Researcher: The target is a lipocalin/cytosolic fatty-acid binding domain-containing protein from Diphyllobothriidae: MDKFIGTWKLENNENFVDYLNRLGAPALVSKFVNRQPVKVYIRQEGDEYIIESVTAAIKITTNFKLDETFEEPIMGESTAKNKSLIRLENGVLHYRQRGKKPREKKEQESNSTWSVDGDRLNVVS

The starting nanobody is: EVQLVESGGGVVQPGGSLRLSCVASRITYGLQSMAWYRQTPGNQRDWLATILLDGSTFYADSVKGRFTVSRDNAKNTVYLQMNSLRPEDTALYYCRDLLTVYWGQGTLVTVSS

The two are predicted to dock like this:
């Protein structure tokens, strides 16, 4: 985890822009948000880790312990939550999010890998 | 459970003003970016205005210069100040943050001559 601690700037905002477009956000707003970097702050407090993702439009904070499932809100839902898990394997974070939106028939699963390459934080879905 | 509640609607004469409120109850991430919409019967909801987390504001052309969106983070509230109201502004008005897909009941604005 020590390699991940710090402040990171991500240039890829396309997933959130796609989300705004599906919600009917006007192109003016989506384009403005797309031009803004995503800032990611990763810190440790005791045996917990905190990932804070910040854009012009949203701020999301995730508190977790490695190898322990935790609940977090599903993007776009006020009550439904993911059951999520973050594991560190061979210097790579594996971030699994599982949840069911109330209007959907099946549980959805998202997986991403987080890695450090020099001064860059890479997030691949 | 996060809930957004619209209020402040009513009946007003053309040229009048109203201030709508959108109050967020119990929010996990603090008050986020918020948008106002309106809907007339038989039509989809039209976007009116957005206020972002960083305070940036955006308006639809139909309301620019007449409507102003603002926020009070201490009260978890977003406002829509509507001035120079016209009969075509008659609609059910909704707010929504960017982290929810649900719509509230809205607040009715009626502009009648």
């Amino acid at each position: 985890m020590d390699k991940f601690i710090g402040t990171w700037k991500l240039e890829n905002n396309e997933n959130f822009v796609d989300y705004l477009n599906r919600l009917g956000a006007p192109a003016l707003v989506s384009k403005f948000v797309n031009r803004q970097p995503v800032k990611v702050y990763i810190r440790q407090e005791g045996d917990e880790y905190i990932i804070e993702s910040v854009t012009a439009a949203i701020k999301i904070t995730t508190n977790f312990k490695l190898d322990e499932t935790f609940e977090e809100p599903i993007m776009g839902e006020s009550t439904a939550k993911n059951k999520s898990l973050i594991r560190l394997e061979n210097g790579v974070l594996h971030y699994r999010q599982r949840g069911k939106k109330p209007r959907e028939k099946k549980e959805q699963e998202s997986n991403s890998t987080w890695s450090v390459d020099g001064d860059r934080l890479n997030v691949v879905s | 459970e996060v809930q957004l509640v619209e209020s402040g609607g009513g009946v007003v004469q053309p040229g009048g003003s109203l201030r709508l409120s959108c109050v967020a109850s119990r929010i996990t991430y603090g008050l986020q970016s918020m948008a106002w919409y309106r809907q007339t019967p038989g039509n989809q909801r039209d976007w009116l205005a957005t206020i972002l987390l960083d305070g940036s504001t955006f308006y639809a052309d139909s309301v620019k210069g007449r409507f102003t969106v603002s926020r009070d983070n201490a009260k978890n509230t977003v406002y829509l100040q509507m001035n120079s109201l016209r009969p075509e502004d008659t609609a059910l008005y909704y707010c929504r943050d960017l982290l929810t897909v649900y719509w509230g009941q809205g607040t009715l604005v009626t502009v009648s001559s």

How does it sit?

Modeller: Numbering runs sequentially along each chain. The nanobody's CDR2 hydrogen-bonds to the backbone of target A56 and covers the target's helical L28, V29 and F32. CDR1 reaches target K59, I60 and P73, while CDR3 meets target Y19, L20, L23 and the loop around G76. All structures and binding changes here are computed, with no measurement to confirm them.

Researcher: Does swapping in Q32N and L53F improve the nanobody?

Modeller: Yes, predicted binding improves, making this the running best. In CDR1, N32 keeps glutamine's hydrogen bond to the backbone of target K59 and adds contact with target I58. In CDR2, F53 keeps leucine's backbone bond to target A56 and lies against target A57, I58 and K59. The ring may cover that stretch better, but neither swap earns separate credit.

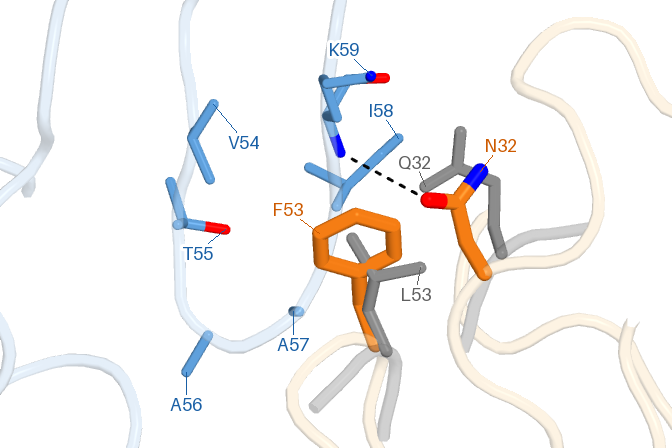
L53F and Q32N beside target V54 through K59, with old side chains gray, new ones orange and target residues blue. Throughout, dashed lines are the polar contacts of just the one model drawn; the text follows the consensus of the predictions, so the two can differ.

Researcher: If we make N32Q and D54S, do we lose affinity?

Modeller: Yes, predicted affinity falls sharply. N32 touches target I58 and K59, and CDR2's D54 bonds backbone to backbone with target A56. The variant has no reliable pose, so contacts cannot explain the loss.

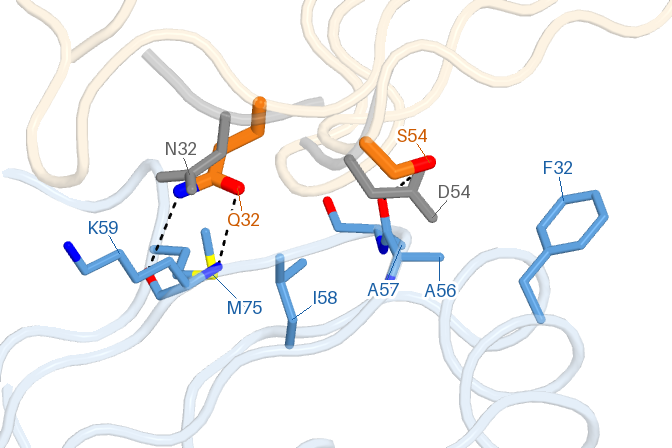
N32Q and D54S near target A56, I58 and K59.

Researcher: Does T50M with F53S hold the target more tightly?

Modeller: Seemingly not; its modelled grip loosens greatly, and its placement is uncertain. Methionine may crowd target V29, where CDR2's T50 rests, while serine offers little of the surface F53 lays across target A57 through K59.

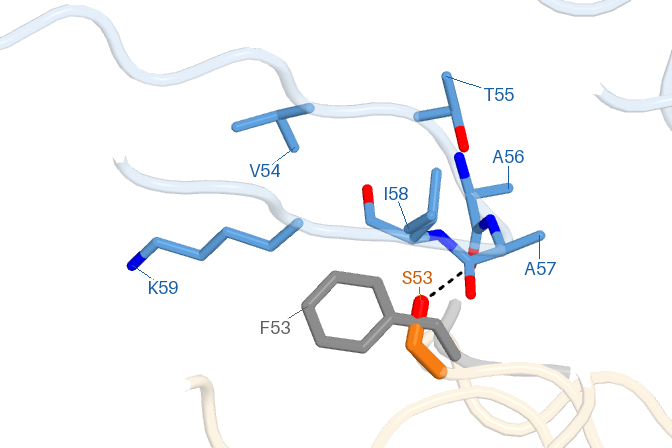
F53S beside target A57, I58 and K59.

Researcher: Does T100F compromise binding?

Modeller: Yes, severely, in the prediction. CDR3's T100 only grazes target L23 and G76. Phenylalanine reaches target P73, I74 and M75, but the nanobody shifts and its Y29 leaves target I58 and I60. Accommodating the ring may cost more than its contacts repay.

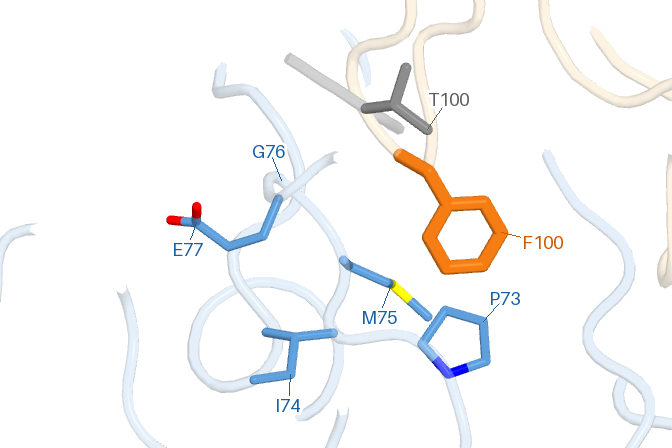
T100F near target P73 through E77, with the old binder laid onto the new pose.

Researcher: How do D54I and L99S affect affinity?

Modeller: Computed affinity drops steeply, with no dependable pose. CDR3's L99 nestles against target F16, Y19 and I58, a hydrophobic patch that small, polar serine probably fills poorly. Replacing D54 beside target A56 may also contribute.

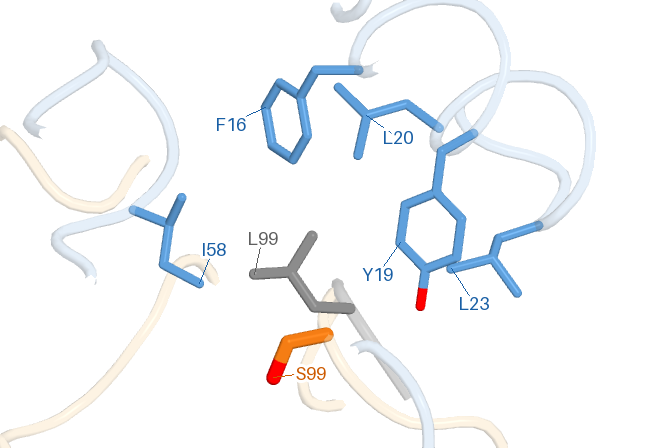
L99S near target F16, Y19 and I58, with the variant laid onto the earlier pose.

Researcher: Is L52V with V101I an improvement over the running best?

Modeller: No, it is predicted to be far worse, and its position is unresolved. CDR2's L52 contacts target F32, A56 and A57, which shorter valine may struggle to span. CDR3's V101 only brushes target L23, G76 and R103, though its swap could matter too.

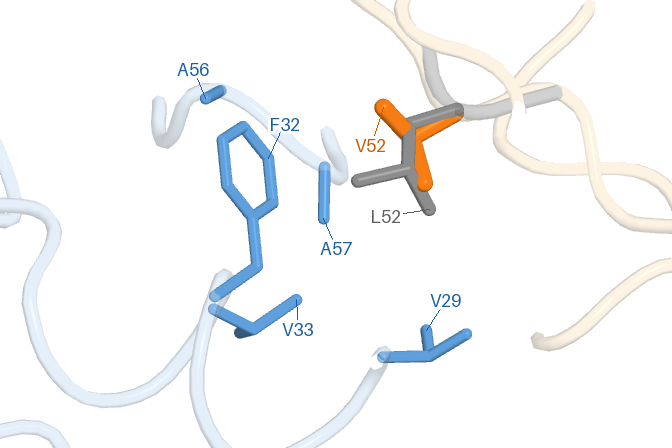
L52V beside target F32, A56 and A57.

Researcher: Do we lose affinity with Y29F and D54S?

Modeller: Yes, a large loss is predicted, without a trustworthy structure. CDR1's Y29 lies against target I58, I60, P73 and M75, and phenylalanine removes only its hydroxyl. Both steps containing D54S fare badly, which casts suspicion on that swap without isolating it.

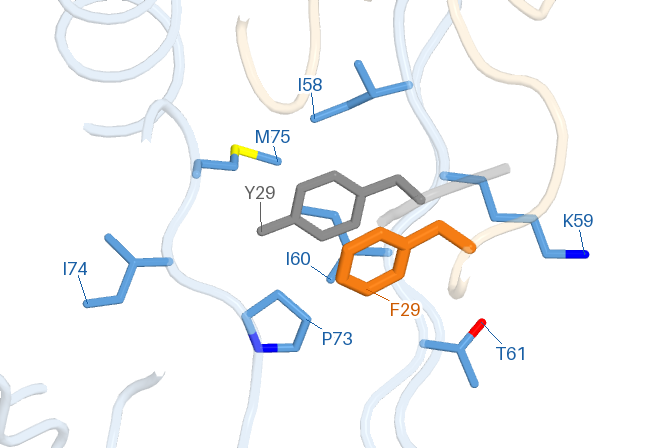
Y29F near target I58, I60, P73 and M75.

Researcher: Does L98I hold on more tightly?

Modeller: Seemingly yes; predicted binding improves, and it joins the running best. Both side chains touch target L20 from CDR3, while nanobody Y102 gains a hydrogen bond to target R103. Branching nearer the backbone may settle the loop while preserving the hydrophobic contact.

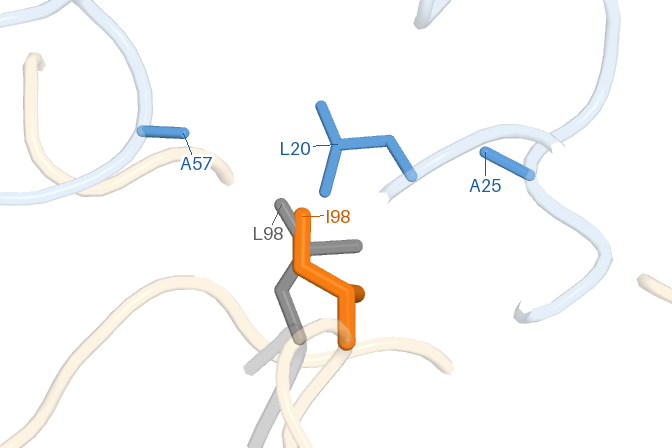
L98I near target L20, A25 and A57.

Researcher: Do F53M and D54L compromise binding?

Modeller: Yes, modelled binding suffers badly. F53 and D54 both bond to the backbone of target A56, so changing their side chains may disturb the turn that presents those bonds. No convincing pose is available to check that.

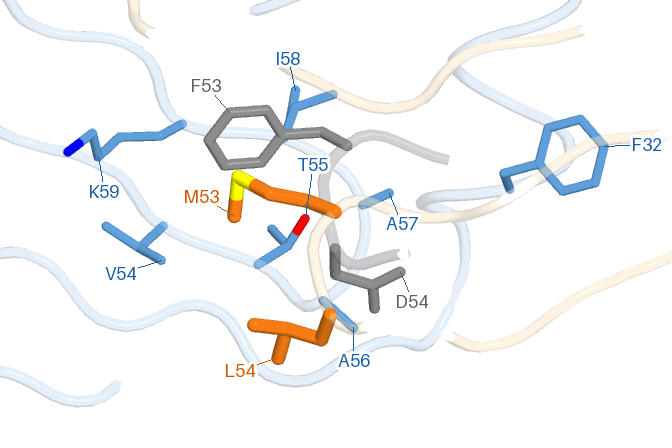
F53M and D54L beside target F32 and V54 through K59.

Researcher: What do F53M and T100H do to affinity?

Modeller: Predicted affinity decreases greatly. M53 still touches target A57 through K59 but loses the backbone bond to target A56. H100 meets target S78 where threonine meets target G76, and CDR1 loses contacts with target P73 and I58. Either swap could be responsible.

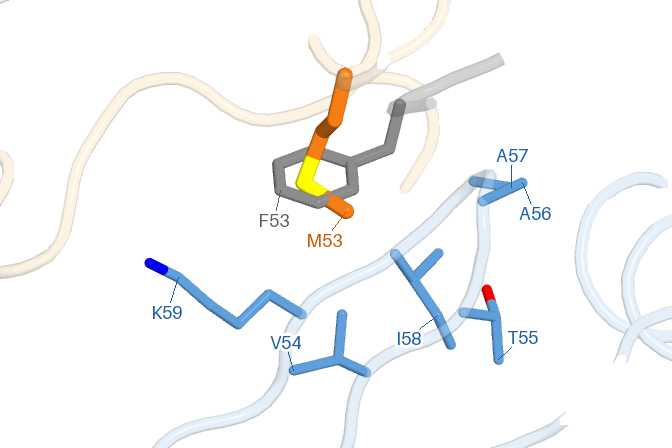
F53M near target A56 through K59.

Researcher: Is F53M alone an improvement?

Modeller: No, it is a large predicted setback. Methionine keeps the bond to target A56 and the same neighbours, so local contacts don't explain it. Amid gains and losses elsewhere, nanobody E1 and V2 lose backbone bonds to target S78. A rigid ring may seat the binder better than a flexible chain.

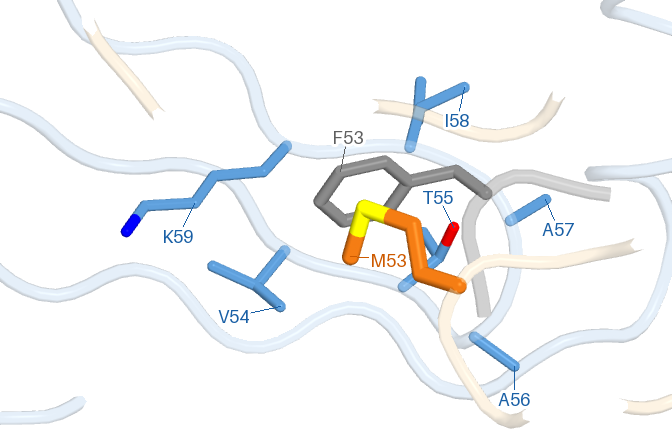
F53M alongside target V54 through K59.

Researcher: If we make Y29L and T100W, do we lose affinity?

Modeller: Yes, computed affinity falls. Y29 touches target I58, I60 and P73 and hydrogen-bonds to that proline's backbone, whereas leucine finds no lasting contact. W100 extends beyond target G76 to E77 and S78, apparently without compensating.

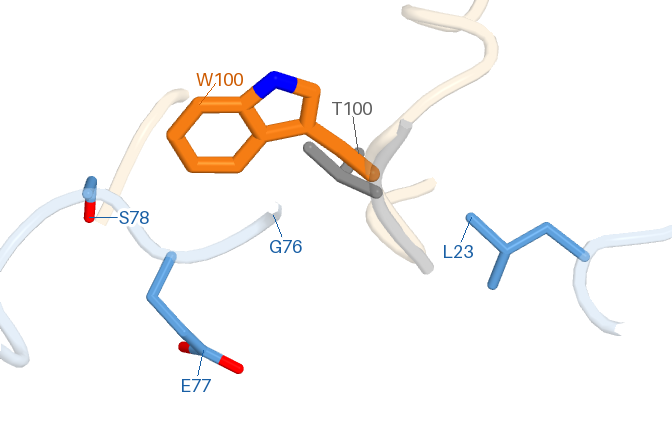
T100W near target G76, E77 and S78.

Researcher: Does Y29W with L52P grip more tightly?

Modeller: Seemingly not; the predicted grip is far looser, with no settled pose. Tryptophan may not fit tyrosine's place by target P73. Proline could distort CDR2 and give up leucine's contacts with target F32 and A56.

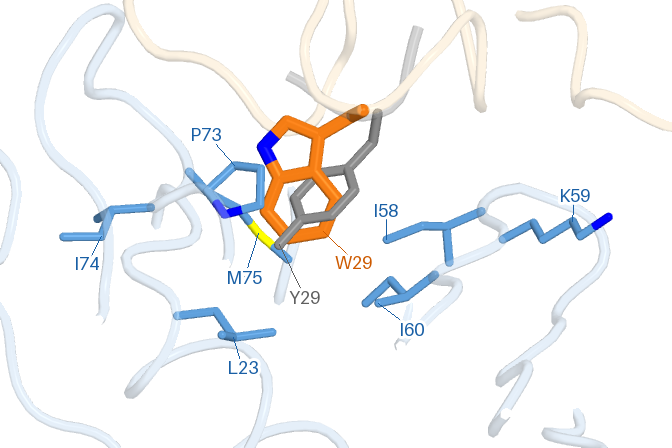
Y29W beside target I58, I60 and P73.

Researcher: Do L52K and I98P compromise binding?

Modeller: Yes, heavily, according to the prediction, which cannot place the variant reliably. Lysine brings charge where leucine meets target F32, and proline may bend CDR3 where isoleucine meets target L20.

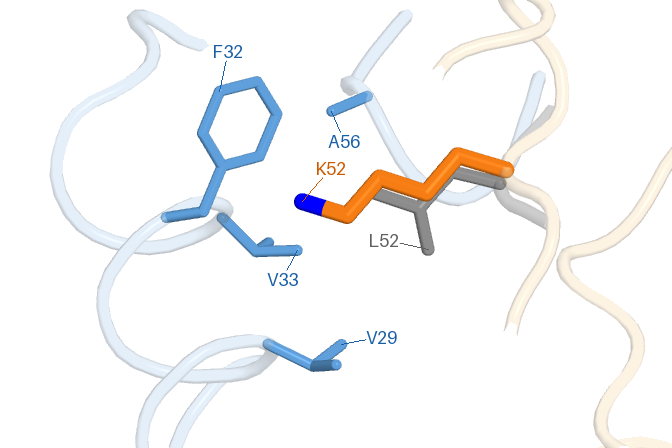
L52K near target V29, F32 and A56, with the variant laid onto the earlier pose.

Researcher: Evaluate F53E with I98M.

Modeller: Expected affinity decreases sharply, and the binding geometry is unclear. Glutamate probably suits target A57 and I58 poorly compared with phenylalanine, despite target K59 nearby. Methionine also removes the branched shape beside target L20.

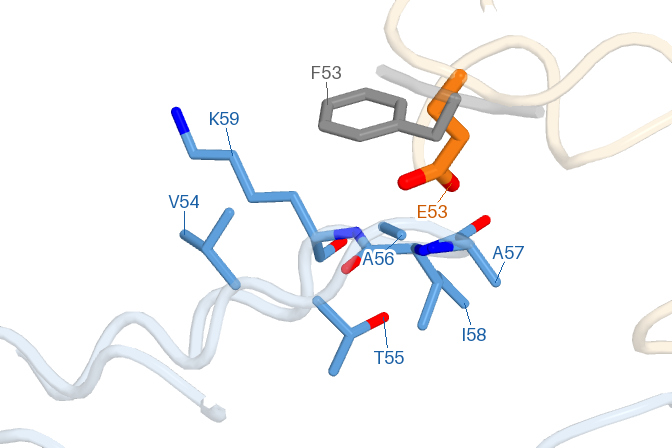
F53E near target A57, I58 and K59, with the variant laid onto the earlier pose.

Researcher: Is L99A with T100P an improvement?

Modeller: No, it is modelled as far worse, without a credible pose. Alanine is probably too short to replace leucine against target F16, Y19 and I58, and proline restricts the backbone where threonine touches target G76.

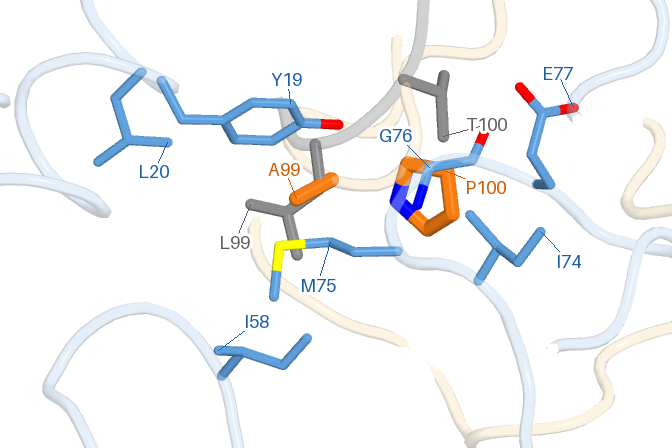
L99A and T100P near target Y19, I58 and G76, with the variant laid onto the earlier pose.

Researcher: Do G30N and T100S cost us affinity?

Modeller: No, we gain predicted affinity, and both swaps are kept. S100 retains threonine's contact with target G76 and adds a hydrogen bond to its backbone, perhaps because the smaller side chain orients its hydroxyl more freely. CDR1's position 30 makes no lasting target contact before or after, but could act indirectly.

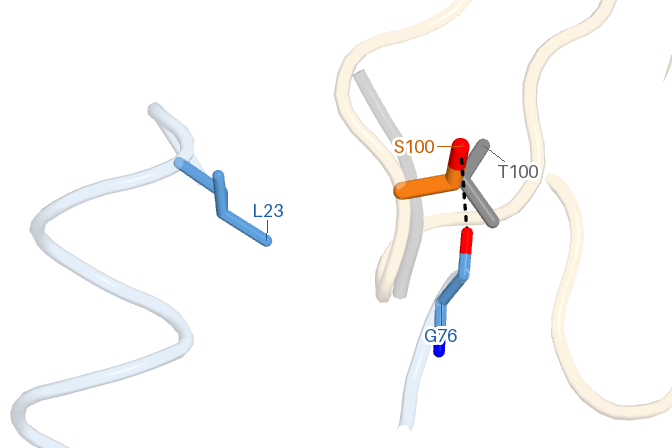
T100S beside target L23 and G76.

Researcher: Which design is best overall?

Modeller: The one carrying G30N, Q32N, L53F, L98I and T100S, predicted to bind far better than the start, with a confidently modelled interface: EVQLVESGGGVVQPGGSLRLSCVASRITYNLNSMAWYRQTPGNQRDWLATILFDGSTFYADSVKGRFTVSRDNAKNTVYLQMNSLRPEDTALYYCRDILSVYWGQGTLVTVSS

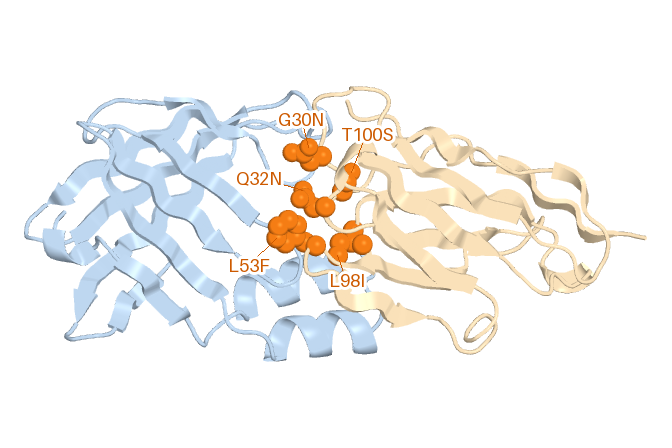
The whole final complex, with the target pale blue, the binder pale orange and side chains that differ from the start as orange spheres.

Researcher: What does this target want from a binder?

Modeller: The predictions favor hydrophobic contacts combined with hydrogen bonds to the target's backbone. In CDR2, that means aromatic F53 along target A57 through K59, L52 against target F32, and D54 retained at target A56. In CDR3, they favor branched I98 on target L20, L99 against target F16, Y19 and I58, and small, polar S100 at target G76. CDR1 keeps Y29, which ends up against target S78.

Single swaps support phenylalanine over methionine at nanobody position 53, isoleucine over leucine at 98, and avoiding phenylalanine at 100. Paired swaps argue less directly against other rings at 100, shrinking L52 or L99, replacing Y29 or D54, and putting proline or charge at the hydrophobic contacts.